# Primosomal replication protein N and a 77-residue two-helix minibinder

The target is primosomal replication protein N from Gammaproteobacteria.

Target sequence: MDNRLLIAGIVARRPETRTSPAGIPITRFTLRHQSQRPEAGLNRRVECSLQVVVCGHELGRAIKGLQEGEAVRVAGFLSRADHRNSEATLALHAERIERLQPQVAVDEQMTGD

Starting binder sequence: SLSAEAKEIIRLYLFAAEHMVSRIESSKDGKPSPSQIKAMKRERSQLRALLKQKGVSKETKRKLRRYVKIYSRLLAQ

Predicted structure:
């Protein structure tokens, strides 16, 4: 049964990491997304915030040192964020995280590239 | 010229700068926290590097320069 989301955004606040009783690291952060999308003949500004949950040693190492303001692309599945709080509703459980680095101009002599 | 992905990444870093300034300005004392200071120093370097990138529009460069100035002011206090 399909449940897959791919979304890019920024880390809105400092991520928080805890360790489960089984010794598994769990990091949580808010991803803030902004884009523009065609919809019903209009170009609409889209903004949303989504909690990201990162479980496990491999993914935990990949996001070590992740800070507020970093740009990321996250792939994973949606689940309820809090069992008791239906208003806070969804979290994205990460299966892949890509940290997006800005490109740097090498020199003023970039003609012909 | 810049790829579509490069343009999107620049836009995300401008969005990150806008977000950081808003977070600091809405705080109780208007000053960055220790963790925000660390992030801002890294981000300012990234914004400066983007100013050197070929194919960046005049409007985008103006925004990058503005945020570098704002970051420098906030970090100096």
């Amino acid at each position: 049964m399909d449940n897959r989301l791919l979304i890019a955004g920024i880390v809105a606040r400092r991520p928080e990491t805890r360790t489960s009783p089984a010794g598994i690291p769990i990091t949580r952060f808010t991803l803030r997304h902004q884009s523009q999308r065609p919809e019903a003949g209009l170009n609409r500004r889209v903004e949303c915030s989504l909690q990201v949950v990162v479980c496990g040693h491999e993914l935990g190492r990949a996001i070590k040192g992740l800070q507020e303001g970093e740009a990321v692309r996250v792939a994973g599945f949606l689940s309820r964020a809090d069992h008791r709080n239906s208003e806070a509703t969804l979290a994205l459980h990460a299966e892949r995280i890509e940290r997006l680095q800005p490109q740097v101009a090498v020199d003023e002599q970039m003609t012909g590239d | 010229s810049l790829s579509a992905e490069a343009k999107e990444i620049i836009r995300l870093y401008l969005f990150a700068a806008e977000h950081m300034v808003s977070r600091i300005e809405s705080s109780k004392d208007g000053k960055p926290s220790p963790s925000q200071i660390k992030a801002m120093k890294r981000e300012r370097s990234q914004l400066r590097a983007l100013l050197k990138q070929k194919g960046v529009s005049k409007e985008t460069k103006r925004k990058l320069r503005r945020y570098v100035k704002i970051y420098s002011r906030l970090l100096a206090q």

Nothing here was measured in a laboratory: the structures and the effects on binding are all computed by a model.

## The middle of helix 1, facing target Arg13 and Glu68

Step 1 makes the replacements R23Y in helix 1 and K38Y and K52I in helix 2. By the model, this version is much less likely to bind, so the starting design remains the baseline. There, binder Arg23 forms a salt bridge with target Glu68 and lies against target Arg13 despite the like charge. Binder Lys38 packs against target Gln67, while binder Lys52 only grazes target Ala105. The model finds no reliable placement for the three new side chains, so their contacts cannot be read. One plausible factor is that tyrosine, being neutral, cannot replace the salt bridge to Glu68.

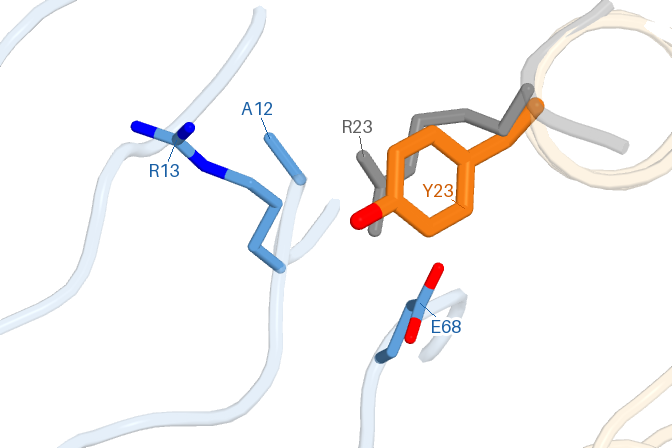
Close-up of R23Y with target residues Ala12, Arg13 and Glu68; the old side chain is gray, the new one orange and the target blue. Here and below, any dashes link polar atoms that lie close in one sampled model; only those that persist from model to model count as bonds in the text.

Step 2 combines A16W and M20N in helix 1 with R42N in helix 2. The calculation strongly disfavors the set, and the baseline stands. Binder Ala16 sits on target Ile10 and Gly69; Trp16 touches these and also target Ala12 and Glu68. Binder Asn20 loses Met20's packing on target Glu68, and Asn42 keeps only a hydrogen bond to target Gln67. The whole binder shifts, and binder Phe15 comes off target Ile10. Tryptophan's bulk may be what pushes the helix out of place, though the three replacements are not separated.

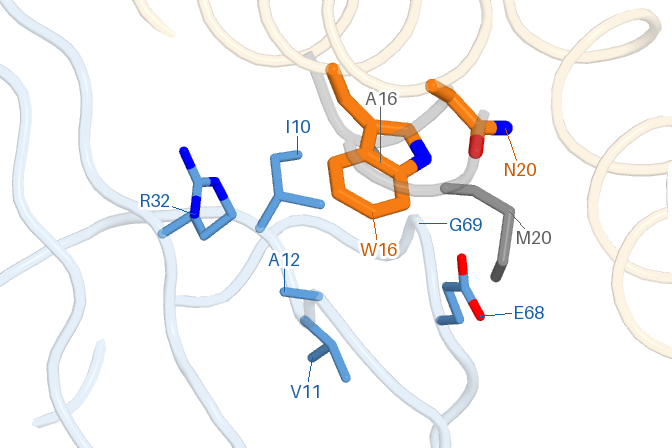
Close-up of A16W and M20N with target residues Ile10, Val11, Ala12, Arg32, Glu68 and Gly69.

Step 3 brings R11E, Y13I and A16F in helix 1 and E43Q in helix 2. Again there is a large predicted loss, and nothing is carried forward. In the baseline, binder Arg11 hydrogen-bonds to target Gln34, and binder Tyr13 packs on target Ala71 and Pro102 while hydrogen-bonding to the backbone of target Leu100. Binder Glu43 rests on target Gly69. None of the new side chains is placed with confidence. As with tryptophan, phenylalanine may simply be too large for position 16.

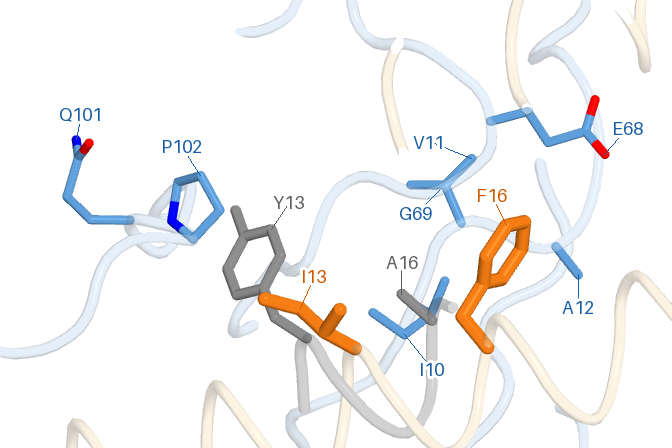
Close-up of A16F and Y13I with target residues Ile10, Val11, Ala12, Glu68, Gly69, Gln101 and Pro102.

Step 4 tests A6S, M20S, R23K and A49G together. Predicted affinity decreases, plainly but less drastically than in the earlier steps, and the baseline is kept. Binder Lys23 preserves the salt bridge with target Glu68 but no longer packs on target Arg13. Binder Ser20 and Gly49 have no steady target contact, where Met20 had packed on target Glu68 and Ala49 on target Val104. Ser6 also loses the marginal touch that Ala6 had on target Gln103. The smaller side chains at 20 and 49 probably leave less surface in contact, but the share of each replacement is unknown.

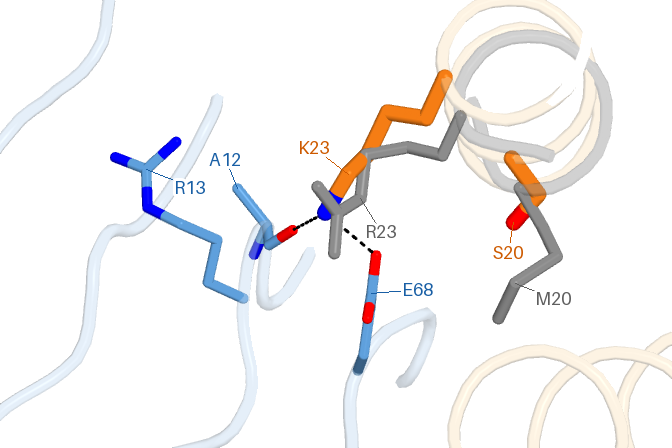
Close-up of R23K and M20S with target residues Ala12, Arg13 and Glu68.

Step 5 pairs R23D in helix 1 with K52I in helix 2. This version ranks far lower than the baseline, which is unchanged. Binder Asp23 does find partners, forming salt bridges with target Arg13 and Arg32, but the binder shifts as it does so. Binder His19 loses its packing on target Ile10 and its hydrogen bond to the backbone of target Ala12. Binder Ile52 makes no steady contact. Aspartate carries the same charge as target Glu68, so the original salt bridge is impossible and repulsion is likely.

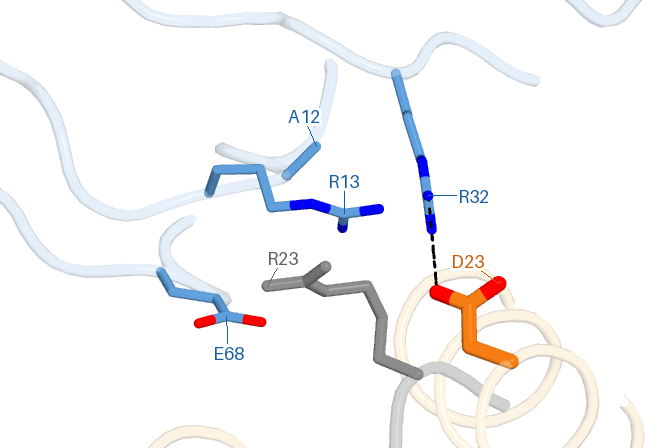
Close-up of R23D with target residues Ala12, Arg13, Arg32 and Glu68.

## From target Gly9 and Ala71 across to Pro102

Step 6 introduces L12H in helix 1 and A49W in helix 2. The model makes binding less likely, and both replacements are dropped. Binder Leu12 packs on target Gly9 and Ala71, whereas His12 reaches only target Ala8. Binder Trp49 trades target Val104 for target Gln103 and Val106. Elsewhere, binder Arg11 loses its hydrogen bond to the backbone of target Gln34. Histidine is more polar than leucine and probably suits this small, nonpolar surface less well, although Trp49 may share the blame.

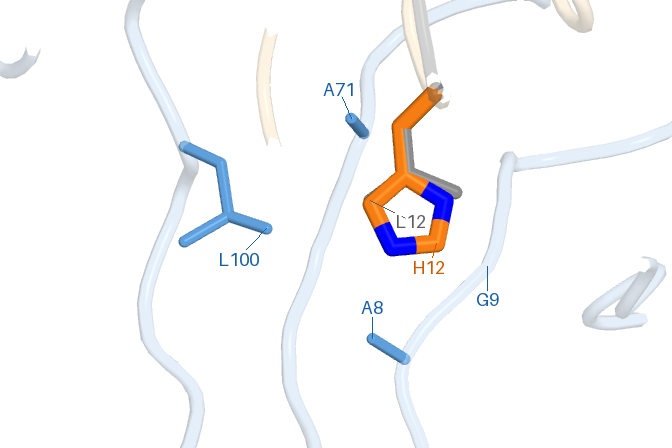
Close-up of L12H with target residues Ala8, Gly9, Ala71 and Leu100.

Step 7 applies E5R and H19N in helix 1 and R42K in helix 2. The calculation favors this version, and all three replacements enter the baseline. Binder Glu5 had sat near target Glu98, like charge facing like; Arg5 forms a salt bridge with Glu98 instead, though it also lies near target Arg73. Binder Asn19 keeps His19's packing on target Ile10 and its hydrogen bonds to target Arg32 and the Ala12 backbone. Binder Lys42 gives up Arg42's contacts with target Gln67 and Glu70 and lies near target Arg99. Reversing the charge at position 5 is a likely source of the gain, but no variant isolates it.

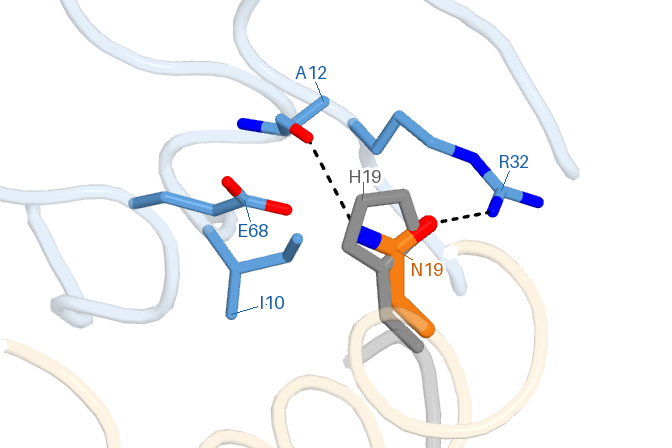
Close-up of H19N with target residues Ile10, Ala12, Arg32 and Glu68.

Step 8 adds A16G in helix 1 and Q46M in helix 2. There is a further predicted gain, and both join the baseline. Binder Gly16 only brushes target Ile10 and Gly69, which Ala16 had packed against. Binder Met46 packs on target Gln101 as well as target Pro102, Gln46's only partner. Binder Gln53 now hydrogen-bonds to the backbone of target Gln103, while Tyr13 loses its packing on Pro102. Methionine is less polar than glutamine, which may suit the proline surface better.

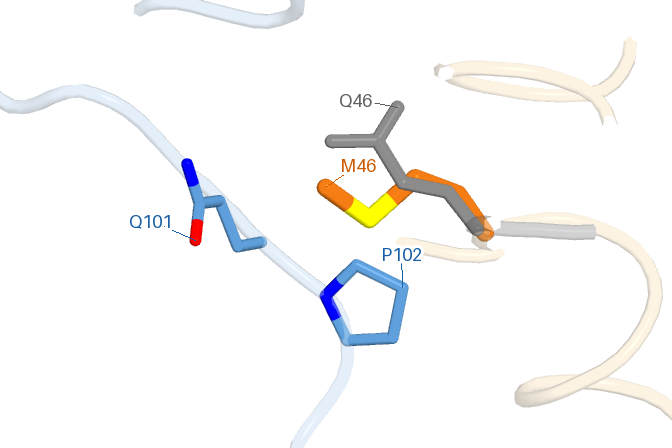
Close-up of Q46M with target residues Gln101 and Pro102.

## Helix 2 and the loop beside target Gln103

Step 9 changes helix 2 with E43D and the loop after it with Q53E. The result is less likely to bind, by the model, and the baseline does not move. Binder Asp43 only skims target Glu68, Gly69 and Glu70, where Glu43 packs on Gly69. Binder Glu53 packs on target Val104 but loses Gln53's hydrogen bond to the backbone of target Gln103. Aspartate's shorter side chain may account for the weaker contact at 43; which replacement costs more is not resolved.

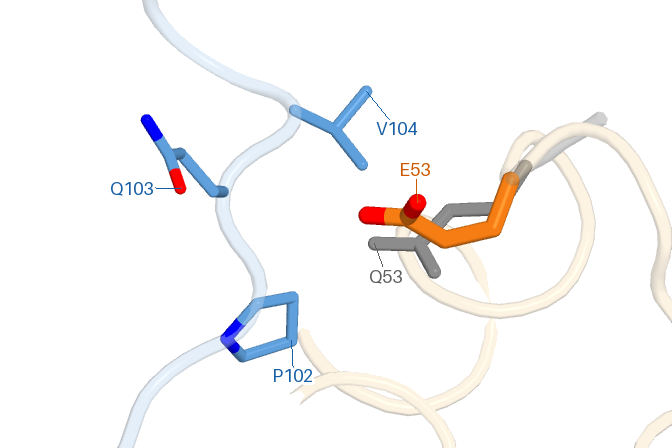
Close-up of Q53E with target residues Pro102, Gln103 and Val104.

Step 10 consists of R11K, G16K and Q53L. Predicted affinity drops sharply, so none is retained. Position 11 has no steady target contact in the current baseline, and Lys11 makes none either. Binder Lys16 packs on target Ile10 and Gly69 and hydrogen-bonds to the Gly69 backbone; binder Leu53 packs on target Ala105, Val106 and Gln109. Yet the binder shifts, Ile9 leaves target Pro102, and Asn19 loses target Ile10 and the Ala12 backbone. The added bulk at position 16 may drive that shift, outweighing the new local contacts.

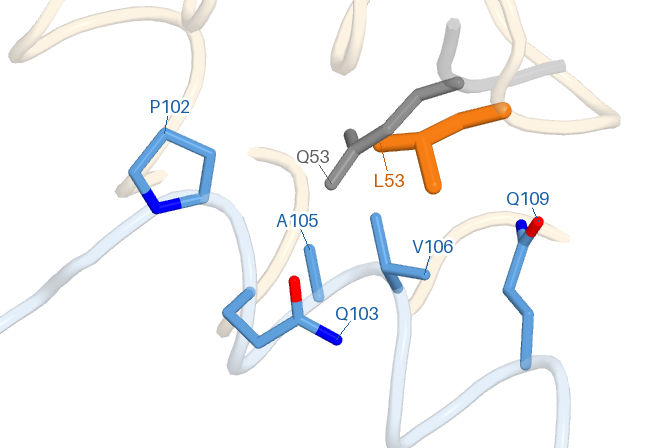
Close-up of Q53L with target residues Pro102, Gln103, Ala105, Val106 and Gln109.

Step 11 returns two positions to earlier residues, with G16A and K42R, and adds E43Q. The model sees no clear difference, and the baseline is retained. Binder Ala16 packs on target Ile10 and Gly69 again, Arg42 forms a salt bridge with target Glu70, and Gln43 gains a hydrogen bond to the backbone of target Glu68. Against that, binder Gln53 loses its hydrogen bond to the Gln103 backbone. The contacts look richer overall, and they do not explain why the ranking stays level.

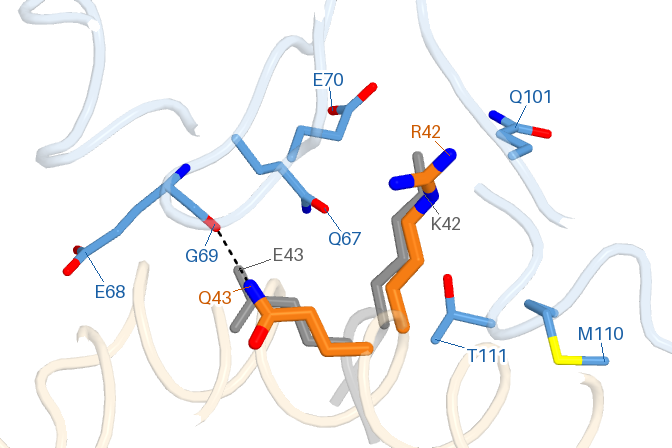
Close-up of E43Q and K42R with target residues Gln67, Glu68, Gly69, Glu70, Gln101, Met110 and Thr111.

## Around target Glu68

Step 12 sets R23I in helix 1 beside S35R in helix 2. The calculation heavily disfavors the pair, leaving the baseline as before. Binder Ile23 barely meets target Ala12 and Glu68, and both the salt bridge to Glu68 and the packing on target Arg13 are gone. Binder Arg35 still packs on target Arg14, as Ser35 does, but now brings a like charge close to it. Isoleucine has no charge to offer Glu68, a probable part of the loss.

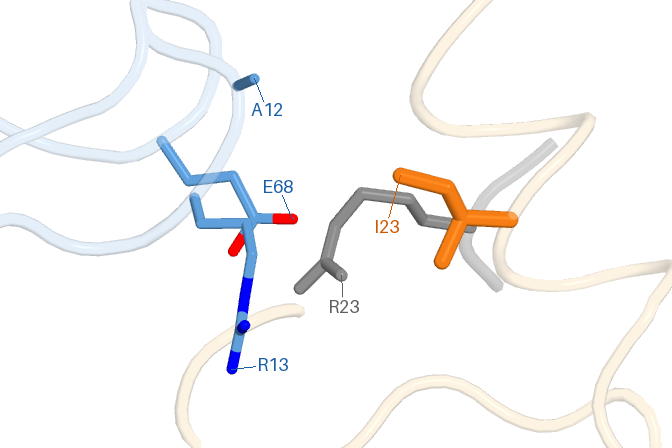
Close-up of R23I with target residues Ala12, Arg13 and Glu68.

Step 13 joins M20S in helix 1 to A39I in helix 2. This version is far less likely to bind, by the model, and is set aside. Binder Ser20 again has no steady contact where Met20 packs on target Glu68. Binder Ile39 packs on Glu68 rather than on target Gln67, Ala39's partner. Binder Phe15 and Asn19 both lose their packing on target Ile10. Serine is probably too short to stand in for methionine, but the effect of Ile39 cannot be separated.

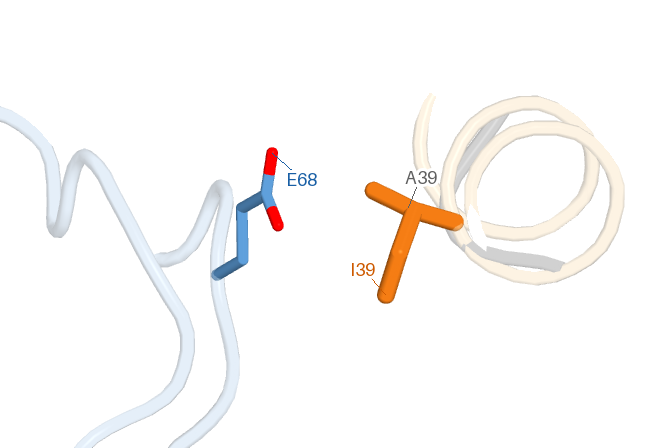
Close-up of A39I with target residue Glu68, the old binder laid onto the new pose.

## The target Ile10 and Pro102 surfaces

Step 14 includes I9L and F15E in helix 1 and K38L and E43M in helix 2. It ranks about level with the baseline, which is not replaced. Binder Leu9 packs on target Leu100 and Gln101 but not on Pro102, which Ile9 touches. Binder Glu15 keeps only target Gln34, whereas Phe15 also covers target Ile10, Arg32 and His33. Binder Met43 packs on target Gly69 and Glu70, and Leu38 is as marginal as Lys38. The contacts do not show why losing so much of Phe15's packing carries no clear predicted cost.

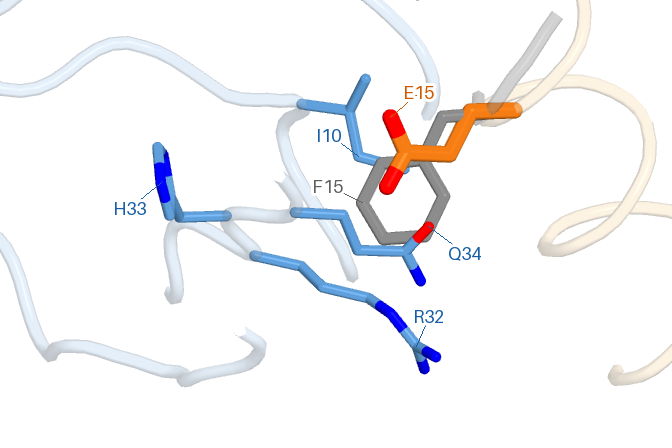
Close-up of F15E with target residues Ile10, Arg32, His33 and Gln34.

Step 15 makes four replacements: I10T and F15L in helix 1, A49Q and L50I in helix 2. Together they rank higher, and all four are carried forward. Binder Leu15 keeps target Ile10, Arg32 and Gln34 and gives up only His33. Binder Gln49 packs on target Pro102, which Ala49 barely reached, and Ile50 packs there just as Leu50 did. Position 10 has no steady target contact before or after. Glutamine's longer side chain may help through its added reach to Pro102, but the gain belongs to the set.

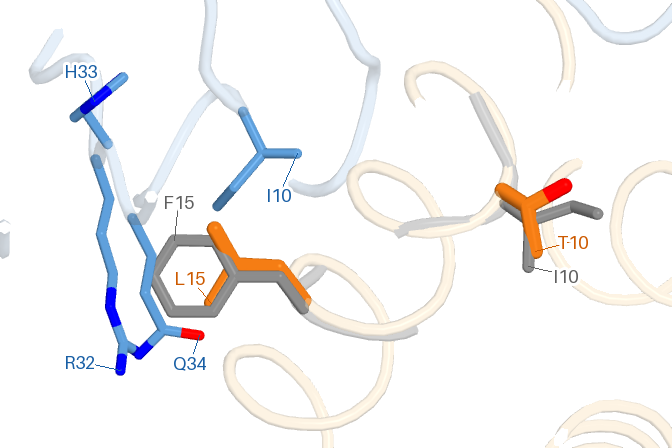
Close-up of F15L and I10T with target residues Ile10, Arg32, His33 and Gln34.

Step 16 places I9W in helix 1 and Q53R in the loop. A large predicted loss follows, and the baseline holds. Binder Trp9 keeps Ile9's packing on target Leu100, Gln101 and Pro102 and adds hydrogen bonds to the backbone of Leu100 and Gln101. Binder Arg53 loses the hydrogen bond to the Gln103 backbone and just grazes target Ala105. The contacts at position 9 do not explain the drop; tryptophan's size may carry a cost they do not show.

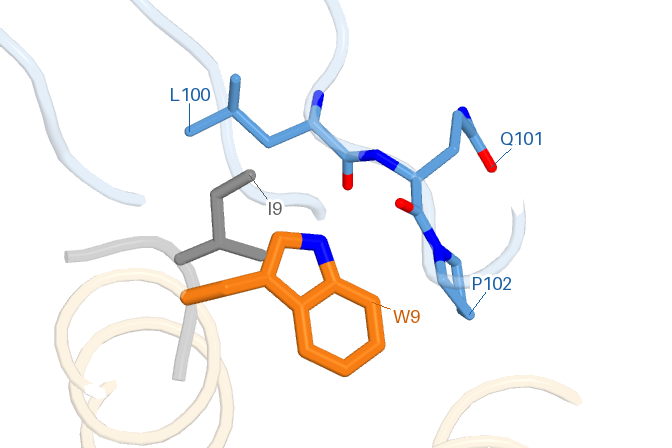
Close-up of I9W with target residues Leu100, Gln101 and Pro102.

Step 17 gathers I9V, N19V, K42V and Q53R. The model ranks it far lower, and none of the four is adopted. Binder Val9 retains only target Pro102. Binder Val19 packs on target Ile10 and Ala12 but forfeits Asn19's hydrogen bonds to target Arg32 and the Ala12 backbone. Binder Val42 scarcely touches target Gln67, and Arg53 has no steady contact. Valine's side chain cannot hydrogen-bond, which probably hurts at position 19, though four changes share the result.

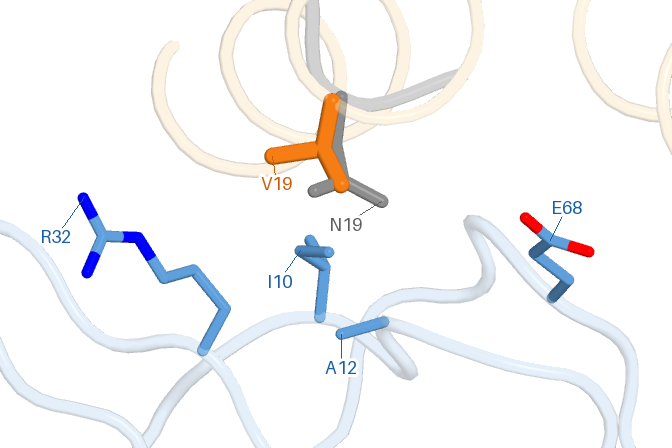
Close-up of N19V with target residues Ile10, Ala12, Arg32 and Glu68.

## The charged end at target Arg73 and Glu98

Step 18 replaces two charged residues in helix 1, through R5L and E8H, and adds I50V in helix 2. It is strongly disfavored by the calculation, and the baseline survives. Binder Leu5 has no steady contact, so the salt bridge from Arg5 to target Glu98 disappears. Binder His8 barely touches target Ala8, and Glu8's salt bridge with target Arg73 is lost as well. Binder Val50 still packs on target Pro102. Losing both charge pairs is the likeliest reason for the drop.

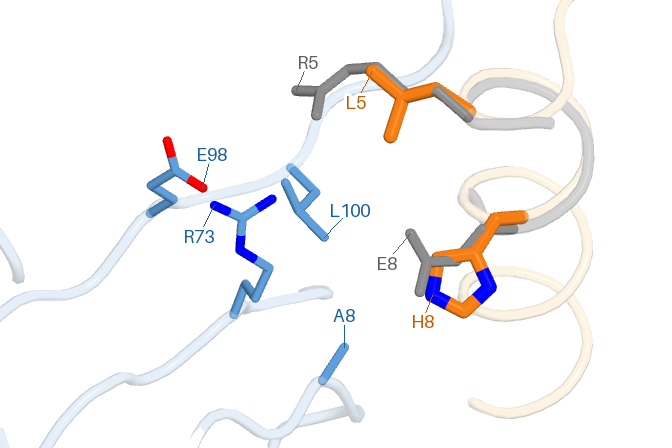
Close-up of R5L and E8H with target residues Ala8, Arg73, Glu98 and Leu100.

Step 19 tries R5Y, E18M, Q36L and Q49F. Binding becomes far less likely, by the model, and the baseline is unaltered. Binder Tyr5 packs on target Leu100 but has no salt bridge to target Glu98. Binder Leu36 loses Gln36's hydrogen bond to target Glu68, and Met18 stays at the margin, near target Arg32 and Gln34. Binder Phe49 packs on target Pro102, Gln103 and Val106, more than Gln49 does. The extra nonpolar contact apparently does not make up for the polar contacts lost.

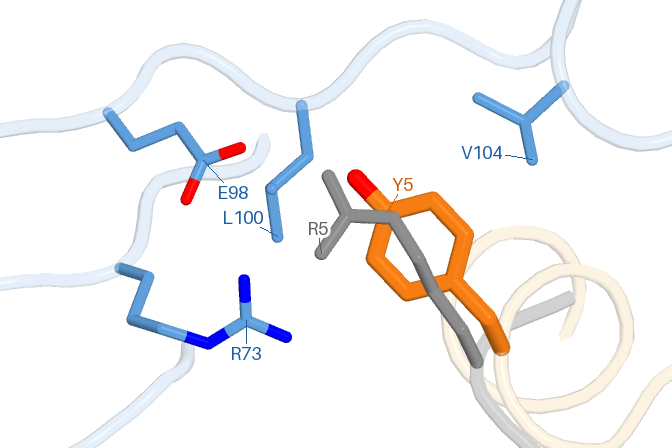
Close-up of R5Y with target residues Arg73, Glu98, Leu100 and Val104.

## The resulting design

The best design is the baseline set at step 15. It differs from the start by E5R, I10T, F15L, A16G, H19N, R42K, Q46M, A49Q and L50I. The model ranks it far above the starting design and is confident in its predicted interface.

Final binder sequence: SLSARAKEITRLYLLGAENMVSRIESSKDGKPSPSQIKAMKKERSMLRQILKQKGVSKETKRKLRRYVKIYSRLLAQ

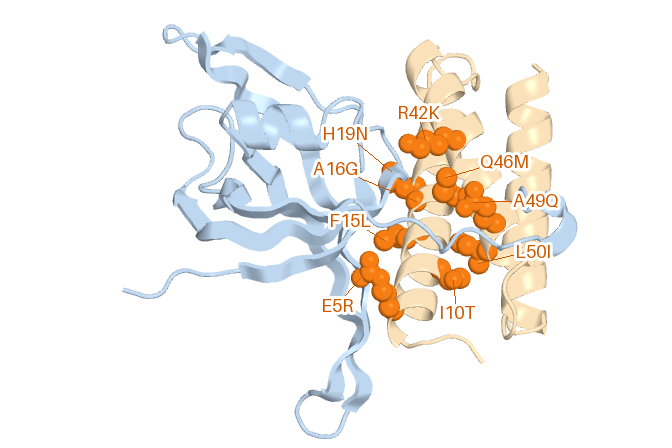
The whole final complex, with the target in pale blue, the binder in pale orange and the side chains that differ from the start as orange spheres.

## What this target wants from a binder

The predictions favor a charged pattern on helix 1 that matches the target's own. Arginine at binder position 23, opposite target Glu68 and Arg13, is never bettered: tyrosine, aspartate and isoleucine all appear in large predicted losses, and lysine in a smaller one. Arginine at position 5 suits target Glu98, and glutamate at position 8 suits target Arg73. Leucine and tyrosine at position 5 both come with large predicted losses.

Between these charges, the predictions favor a small residue at position 16, glycine or alanine; tryptophan, phenylalanine and lysine there all accompany large losses. Asparagine at 19 combines packing on target Ile10 with hydrogen bonds, and leucine at 12 fits target Gly9 and Ala71. Methionine at 20 outranks the sets containing asparagine or serine. Position 15 is more forgiving: leucine belongs to a favored set, and even glutamate comes at no clear cost.

Around target Pro102, nonpolar side chains of moderate size do well: isoleucine at 9, methionine at 46 and isoleucine at 50, with glutamine at 49. Tryptophan at 9 and aromatic residues at 49 are best avoided. Glutamine at 53 is the safest choice, since glutamate, leucine and arginine all appear in lower-ranked sets, though losing its hydrogen bond at step 11 carries no clear penalty. Position 43 tolerates glutamine or methionine in some sets, while the shorter aspartate appears in a disfavored one.

Almost every step changes several residues at once, so these preferences are patterns across sets rather than proven effects of single residues. The broader lesson is that added contacts alone do not predict a gain: the model tends to favor side chains that match the target's charge and size while leaving the helices in place.